User: The target is a DGQHR domain-containing protein from Pseudomonadota.

Target sequence: MATEVIGTASRKKVVRTRKTTAYPALLMTQNKHRFYFTTIPVDDIFNYCFVARRDEDPGAGFQRALNESRADDIAAYLAVGTGSIPSNVVLSAQDNANFAYNRKTKSISFARETAAFLVLDGQHRLWGYQKCSVRHRVPVCSGQLIPDTALSFSSATAGASPSLN

Starting nanobody, numbered sequentially along the chain: QVQLVESGGGLVQAGGSLRLSCAASGLSSSNVNRGWFRQAPGKEREFVAAILSSGSTNYADSVKGRFTISRDNSKNTQYLQMNSLKPEDTAVYYCAATDGYSSGGLLIFAYWGQGTQVTVSS

Expert: The structures and binding effects discussed here are computed, not measured.

User: The first round makes L106A and L107Y in the binder's CDR3. L106 packs against target C49, V51, L126 and W127, while L107 rests on F50 and pairs its backbone with C49 and V51. Do these mutations weaken predicted binding?

Expert: Yes, predicted binding is far weaker, with no reliable pose. Alanine probably leaves a hydrophobic gap, and tyrosine may crowd the backbone pairing. The starting design remains the parent sequence.

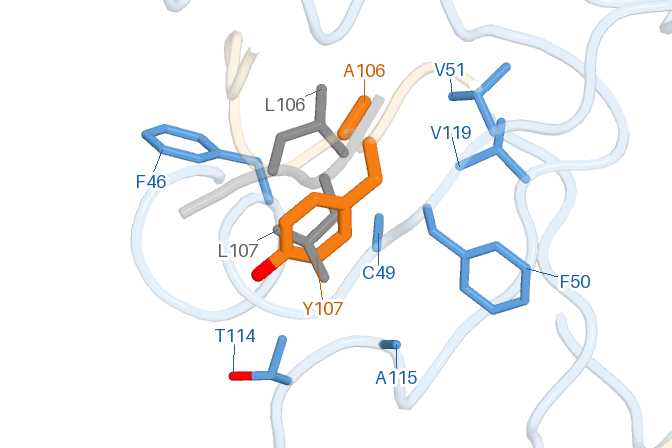
L106A and L107Y near target F46, C49, F50 and V51, with old side chains gray, new ones orange and target residues blue. Here and below, any dashes link polar atoms that lie close in one sampled model; a bond that most other predictions lack is treated as absent in the text.

User: Do L107F and I108G improve complementarity? I108 lies against target V51, L66 and W127.

Expert: No, predicted binding worsens greatly, and no convincing complex forms. Glycine removes a nonpolar side chain and loosens the backbone, which could compound a poor aromatic fit at 107.

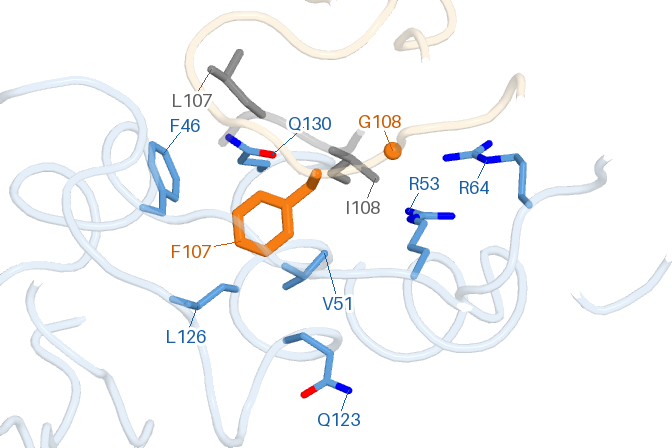
L107F and I108G with target F46, V51, R64 and L126.

User: Is the nanobody predicted to bind better with S102M and F109I? In CDR3, S102 has no stable contact, while F109 packs against target F50 and shares a backbone hydrogen bond with V51.

Expert: No, it is predicted to bind worse, and its placement is uncertain. Isoleucine may not replace the flat ring against target F50, though the methionine could also contribute.

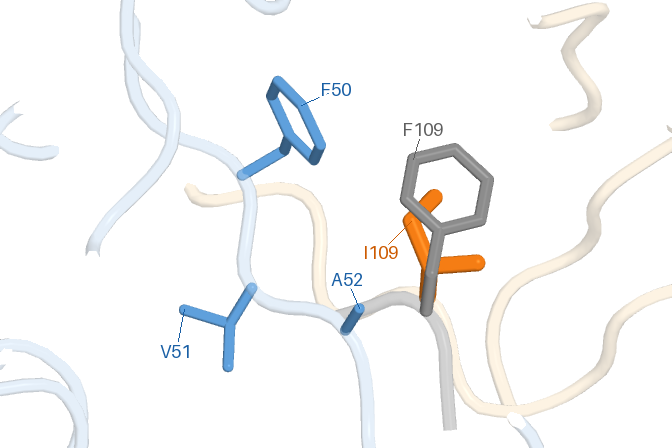
F109I beside target F50, V51 and A52.

User: Next come N58G and L106V. In CDR2, N58 hydrogen-bonds to target E113 and touches T114, while L106 occupies its hydrophobic patch. Is this expected to be a weaker binder?

Expert: Not weaker; it is predicted to be stronger, and becomes the parent sequence. The pose shifts, and G58 only grazes target T114. V106 packs against target F46, C49, F50 and L126, keeping the backbone bonds to F46 and Q130.

Binder F37 gains target A52, and binder Y59 and D61 engage target N96. Binder F47 leaves N96, D61 loses its salt bridge to target R18, and S62 loses a hydrogen bond to target D95. Smaller side chains may let the nanobody settle differently, but neither mutation can be credited alone.

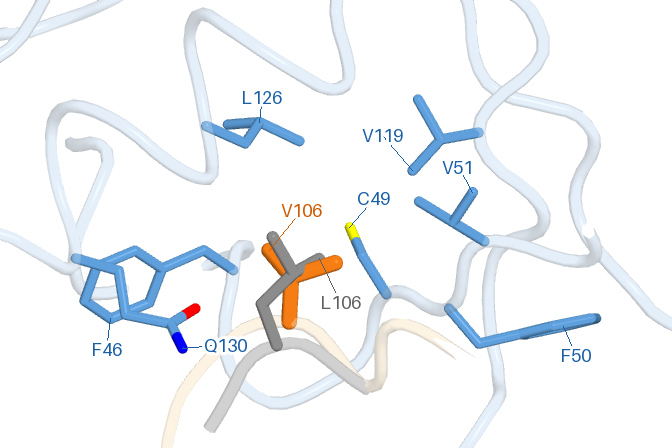
L106V among target F46, C49, F50, V51 and L126.

User: Do L52S and V106W improve the fit? L52, in CDR2, brushes target T114, and V106 sits against F46, C49, F50 and L126.

Expert: No, computed binding is much worse, with no dependable pose. Tryptophan is probably too large for a site that accommodates valine or leucine.

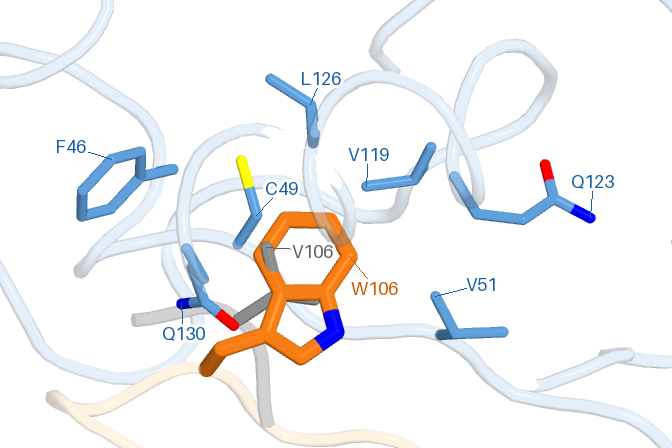
V106W with target F46, C49, V51 and L126.

User: Is modelled binding better with Y59K and G104M? The backbone of Y59 hydrogen-bonds to target N96, and G104 lightly touches N47 and Q130.

Expert: No, it is predicted to be worse. K59 keeps the backbone bond, and M104 still only skims the same target residues. These contacts don't explain the decline.

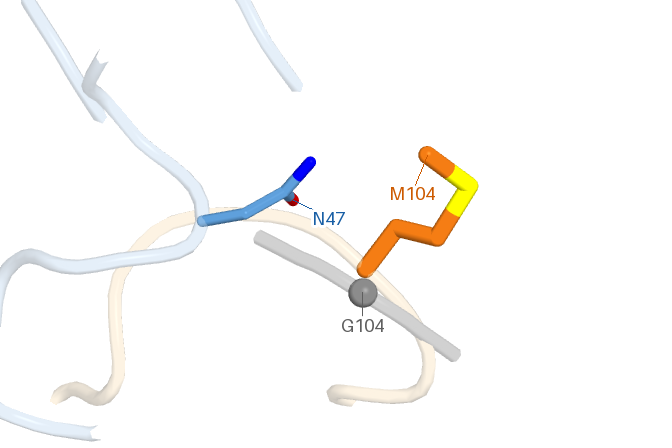
G104M next to target N47.

User: What about G104R and G105P? G104 lies at the edge of the interface, and the G105 backbone hydrogen-bonds to target N47. Do they weaken computed binding?

Expert: Yes, predicted binding is far weaker, without a settled pose. Glycines allow backbone angles that other residues resist, so replacing both, one with rigid proline, may distort the loop leading into V106.

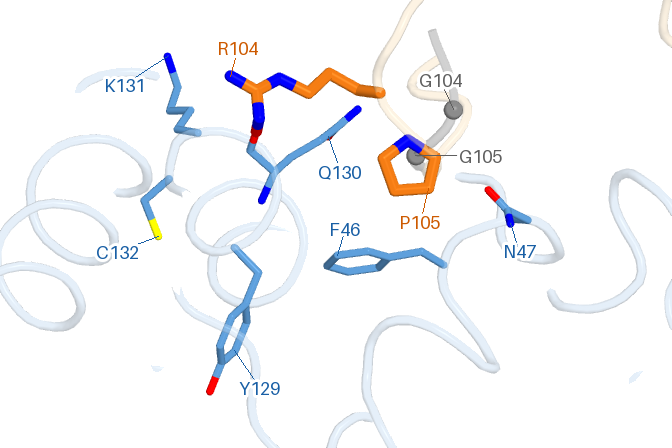
G104R and G105P near target F46, N47 and Q130.

User: Do L52D and F109V improve complementarity? L52 has slight contact with target T114, and F109 rests on F50.

Expert: No, predicted binding drops sharply, and the placement is unreliable. Like isoleucine, valine probably covers target F50 less well than a ring does. Aspartate at 52 may also be unwelcome near target E113.

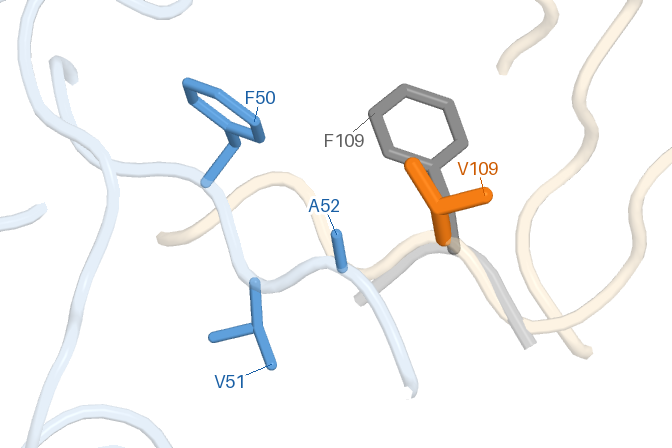
F109V beside target F50, V51 and A52.

User: Is it expected to bind better with Y101H and L107Y? Y101, in CDR3, has no lasting contact, while L107 pairs with the backbone of target C49 and V51.

Expert: No, far worse in the prediction, with no credible pose. Tyrosine at 107 now accompanies a large loss with two different partners, which suggests that it fits poorly.

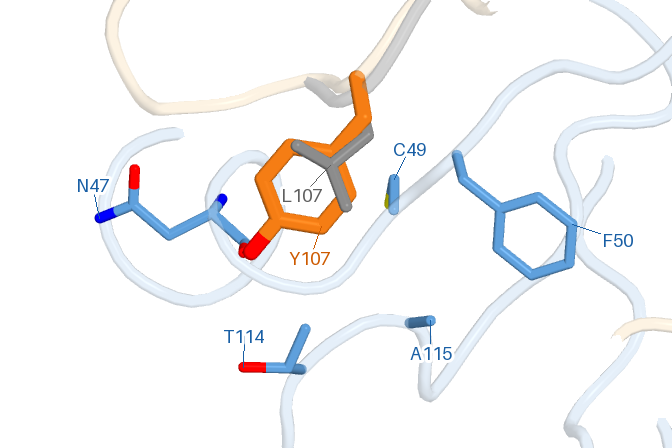
L107Y with target C49, F50, T114 and A115.

User: Do the predictions make it a weaker binder with Y101W and G105E? Y101 has no regular partner on the target, and G105 bonds through its backbone to target N47.

Expert: Yes, it is predicted to be weaker. W101 reaches target W127, and both E105 and V106 pack against target Q130. However, the bond to N47 disappears, V106 leaves target F50, and binder E44 loses a hydrogen bond to the backbone of target D148. The added packing apparently doesn't repay those losses.

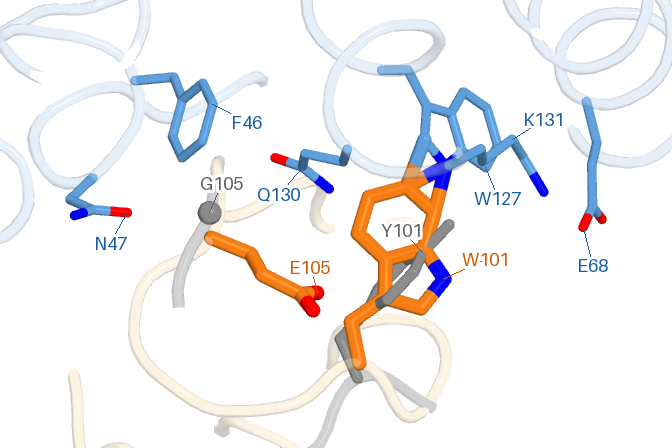
G105E and Y101W near target N47, W127 and Q130.

User: Do Y101L and L107F improve the interface? Y101 again starts without a steady contact, and L107 lies against target F50.

Expert: No, modelled binding is much worse, and no pose is trustworthy. Every variant with a ring at 107 has fared this way, so bulk there probably disrupts the backbone pairing, although each carries a second mutation.

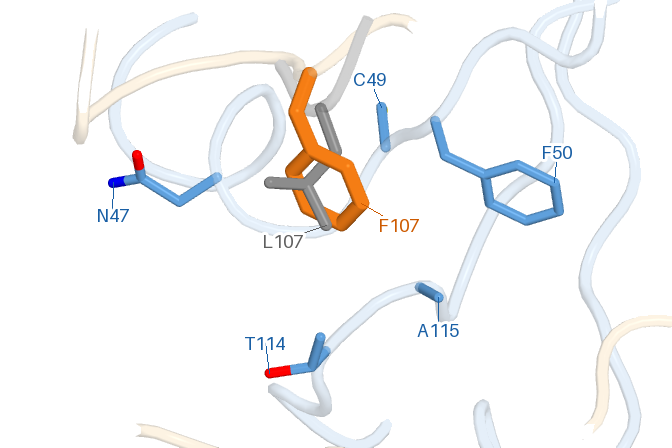
L107F with target C49, F50, T114 and A115.

User: Is computed binding better with S54D and D99E? S54, in CDR2, makes no consistent contact, and D99, in CDR3, sits near the like charge of target E68.

Expert: Yes, predicted binding is better, and this becomes the parent sequence. D54 stays off the target. E99 is still near target E68 but now packs against W127. Its extra methylene plausibly supplies the reach, though D54 could help indirectly.

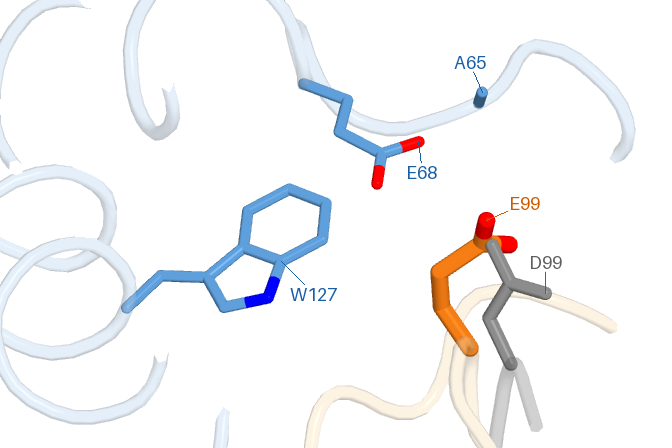
D99E with target A65, E68 and W127.

User: G58 grazes target T114, and G105 holds its backbone bond to N47. Would G58Q and G105L be expected to weaken binding?

Expert: Yes, greatly, according to the prediction, and the pose becomes uncertain. Both add bulk where the shifted nanobody may have little room. Leucine joins proline and glutamate as replacements for G105 that appear only in poorer designs.

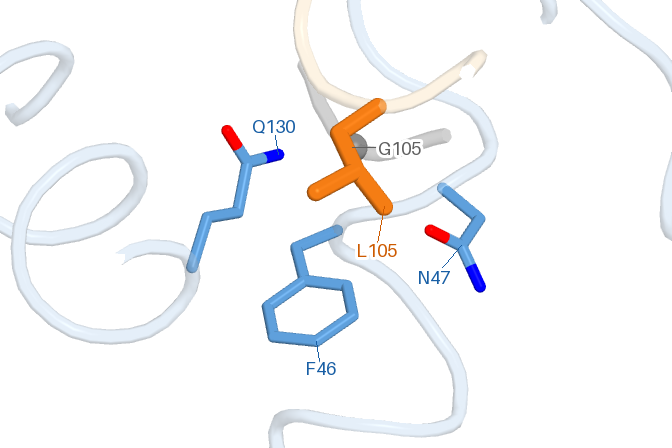
G105L near target F46, N47 and Q130.

User: Do G58E and Y59S improve complementarity? G58 is just within reach of target T114, and the Y59 backbone bonds to N96.

Expert: No, computed binding falls a long way, with no clear docking position. Glutamate could crowd target T114 and repel E113, while losing the tyrosine may unsettle the binder's own structure around CDR2.

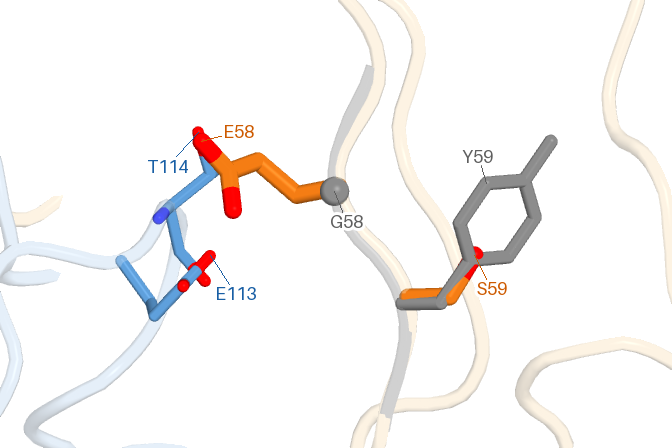
G58E and Y59S, laid onto the parent sequence's pose, with target E113 and T114.

User: Is it predicted to bind better with V32R in CDR1 and Y111F in CDR3? Neither original residue touches the target consistently.

Expert: Yes, it is predicted to bind better, and both mutations pass into the parent sequence. Neither R32 nor F111 makes a stable contact either, so the interface contacts don't account for the gain.

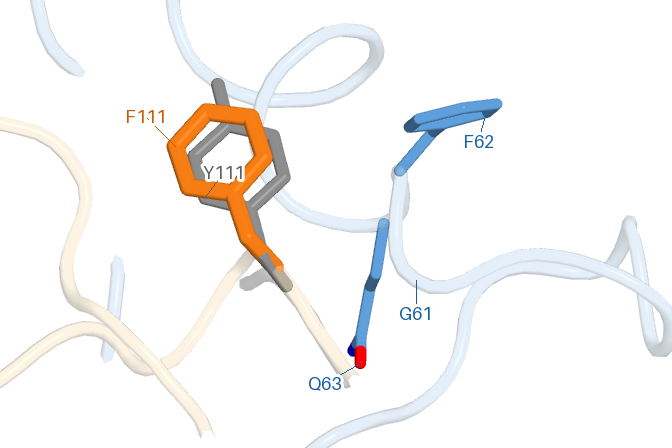
Y111F near target G61, F62 and Q63.

User: Are V106G and I108P expected to give a weaker binder? V106 packs against target F46, C49, F50 and L126, and I108 against V51 and W127.

Expert: Yes, far weaker in the prediction, with no well-defined complex. Glycine gives up the packing at 106, and proline probably bends the stretch that pairs with the target's backbone.

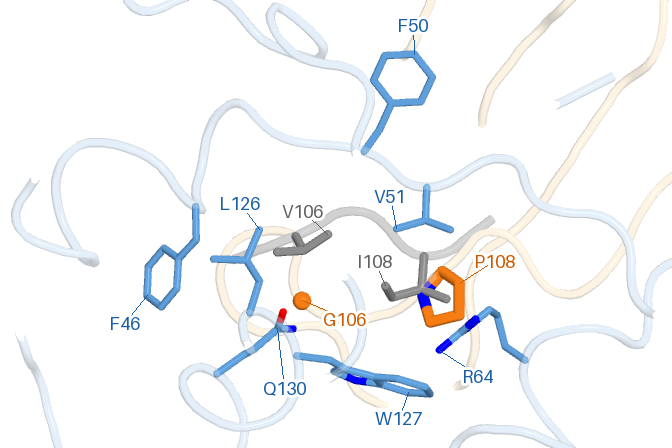
V106G and I108P, laid onto the parent sequence's pose, with target F46, F50, V51, L126 and W127.

User: Do G104N and I108Q improve the fit? The G104 backbone now hydrogen-bonds to target Q130, and I108 rests on V51 and W127.

Expert: No, predicted binding is much worse, and the pose is unresolved. Glutamine puts a polar amide against a nonpolar surface, and asparagine may disturb the glycine turn.

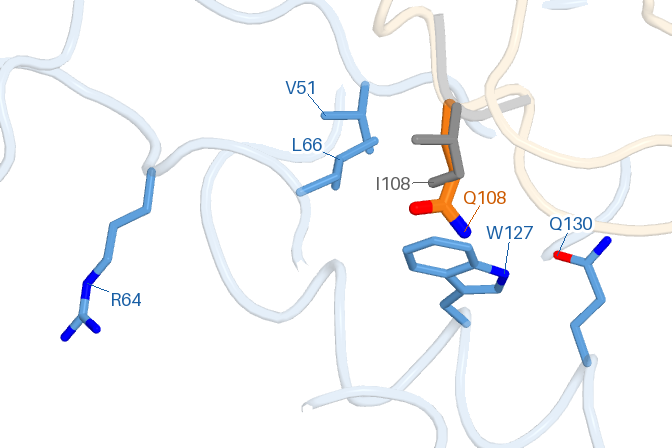
I108Q with target V51, R64, L66 and W127.

User: Which design is best overall, and what does this target want?

Expert: The best carries V32R, S54D, N58G, D99E, L106V and Y111F. It is predicted to bind far better than the start, with a confidently modelled interface.

Final sequence: QVQLVESGGGLVQAGGSLRLSCAASGLSSSNRNRGWFRQAPGKEREFVAAILSDGSTGYADSVKGRFTISRDNSKNTQYLQMNSLKPEDTAVYYCAATEGYSSGGVLIFAFWGQGTQVTVSS

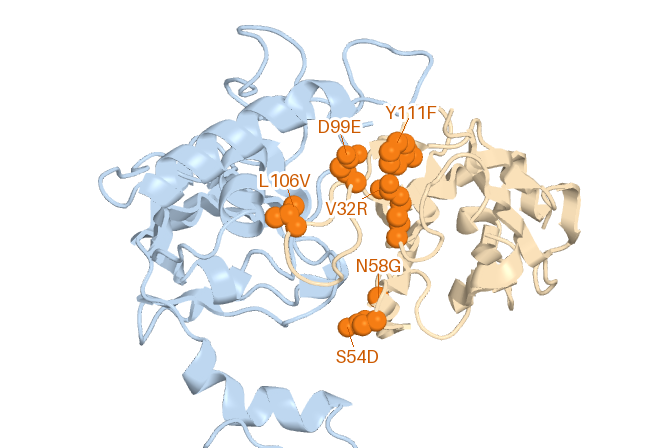
The final complex, with the target pale blue, the binder pale orange and side chains that differ from the start as orange spheres.

The predictions favor a CDR3 whose residues 106 to 109 pair with the backbone of target F46, C49 and V51 while covering the nearby hydrophobic surface. They favor a medium aliphatic side chain at 106, with valine in the best design, leucine at 107 against target F50, isoleucine at 108 against V51 and W127, and phenylalanine at 109, also against F50. Binder framework residues F37, F47 and W112 extend this packing over target F50, A52 and A115.

Around that core, the favored design keeps glycines at 104 and 105 for backbone bonds to target Q130 and N47. It has glycine at 58, leucine at 52 against target T114, tyrosine at 59 with its backbone bonded to N96, and glutamate at 99 reaching W127.

The predictions argue against very small or very large residues at 106, rings at 107, glycine, proline or glutamine at 108, branched aliphatics at 109, long side chains at 58, and replacing either glycine at 104 or 105. Because every mutation comes paired with another, these preferences are inferences, firmest where they recur with different partners.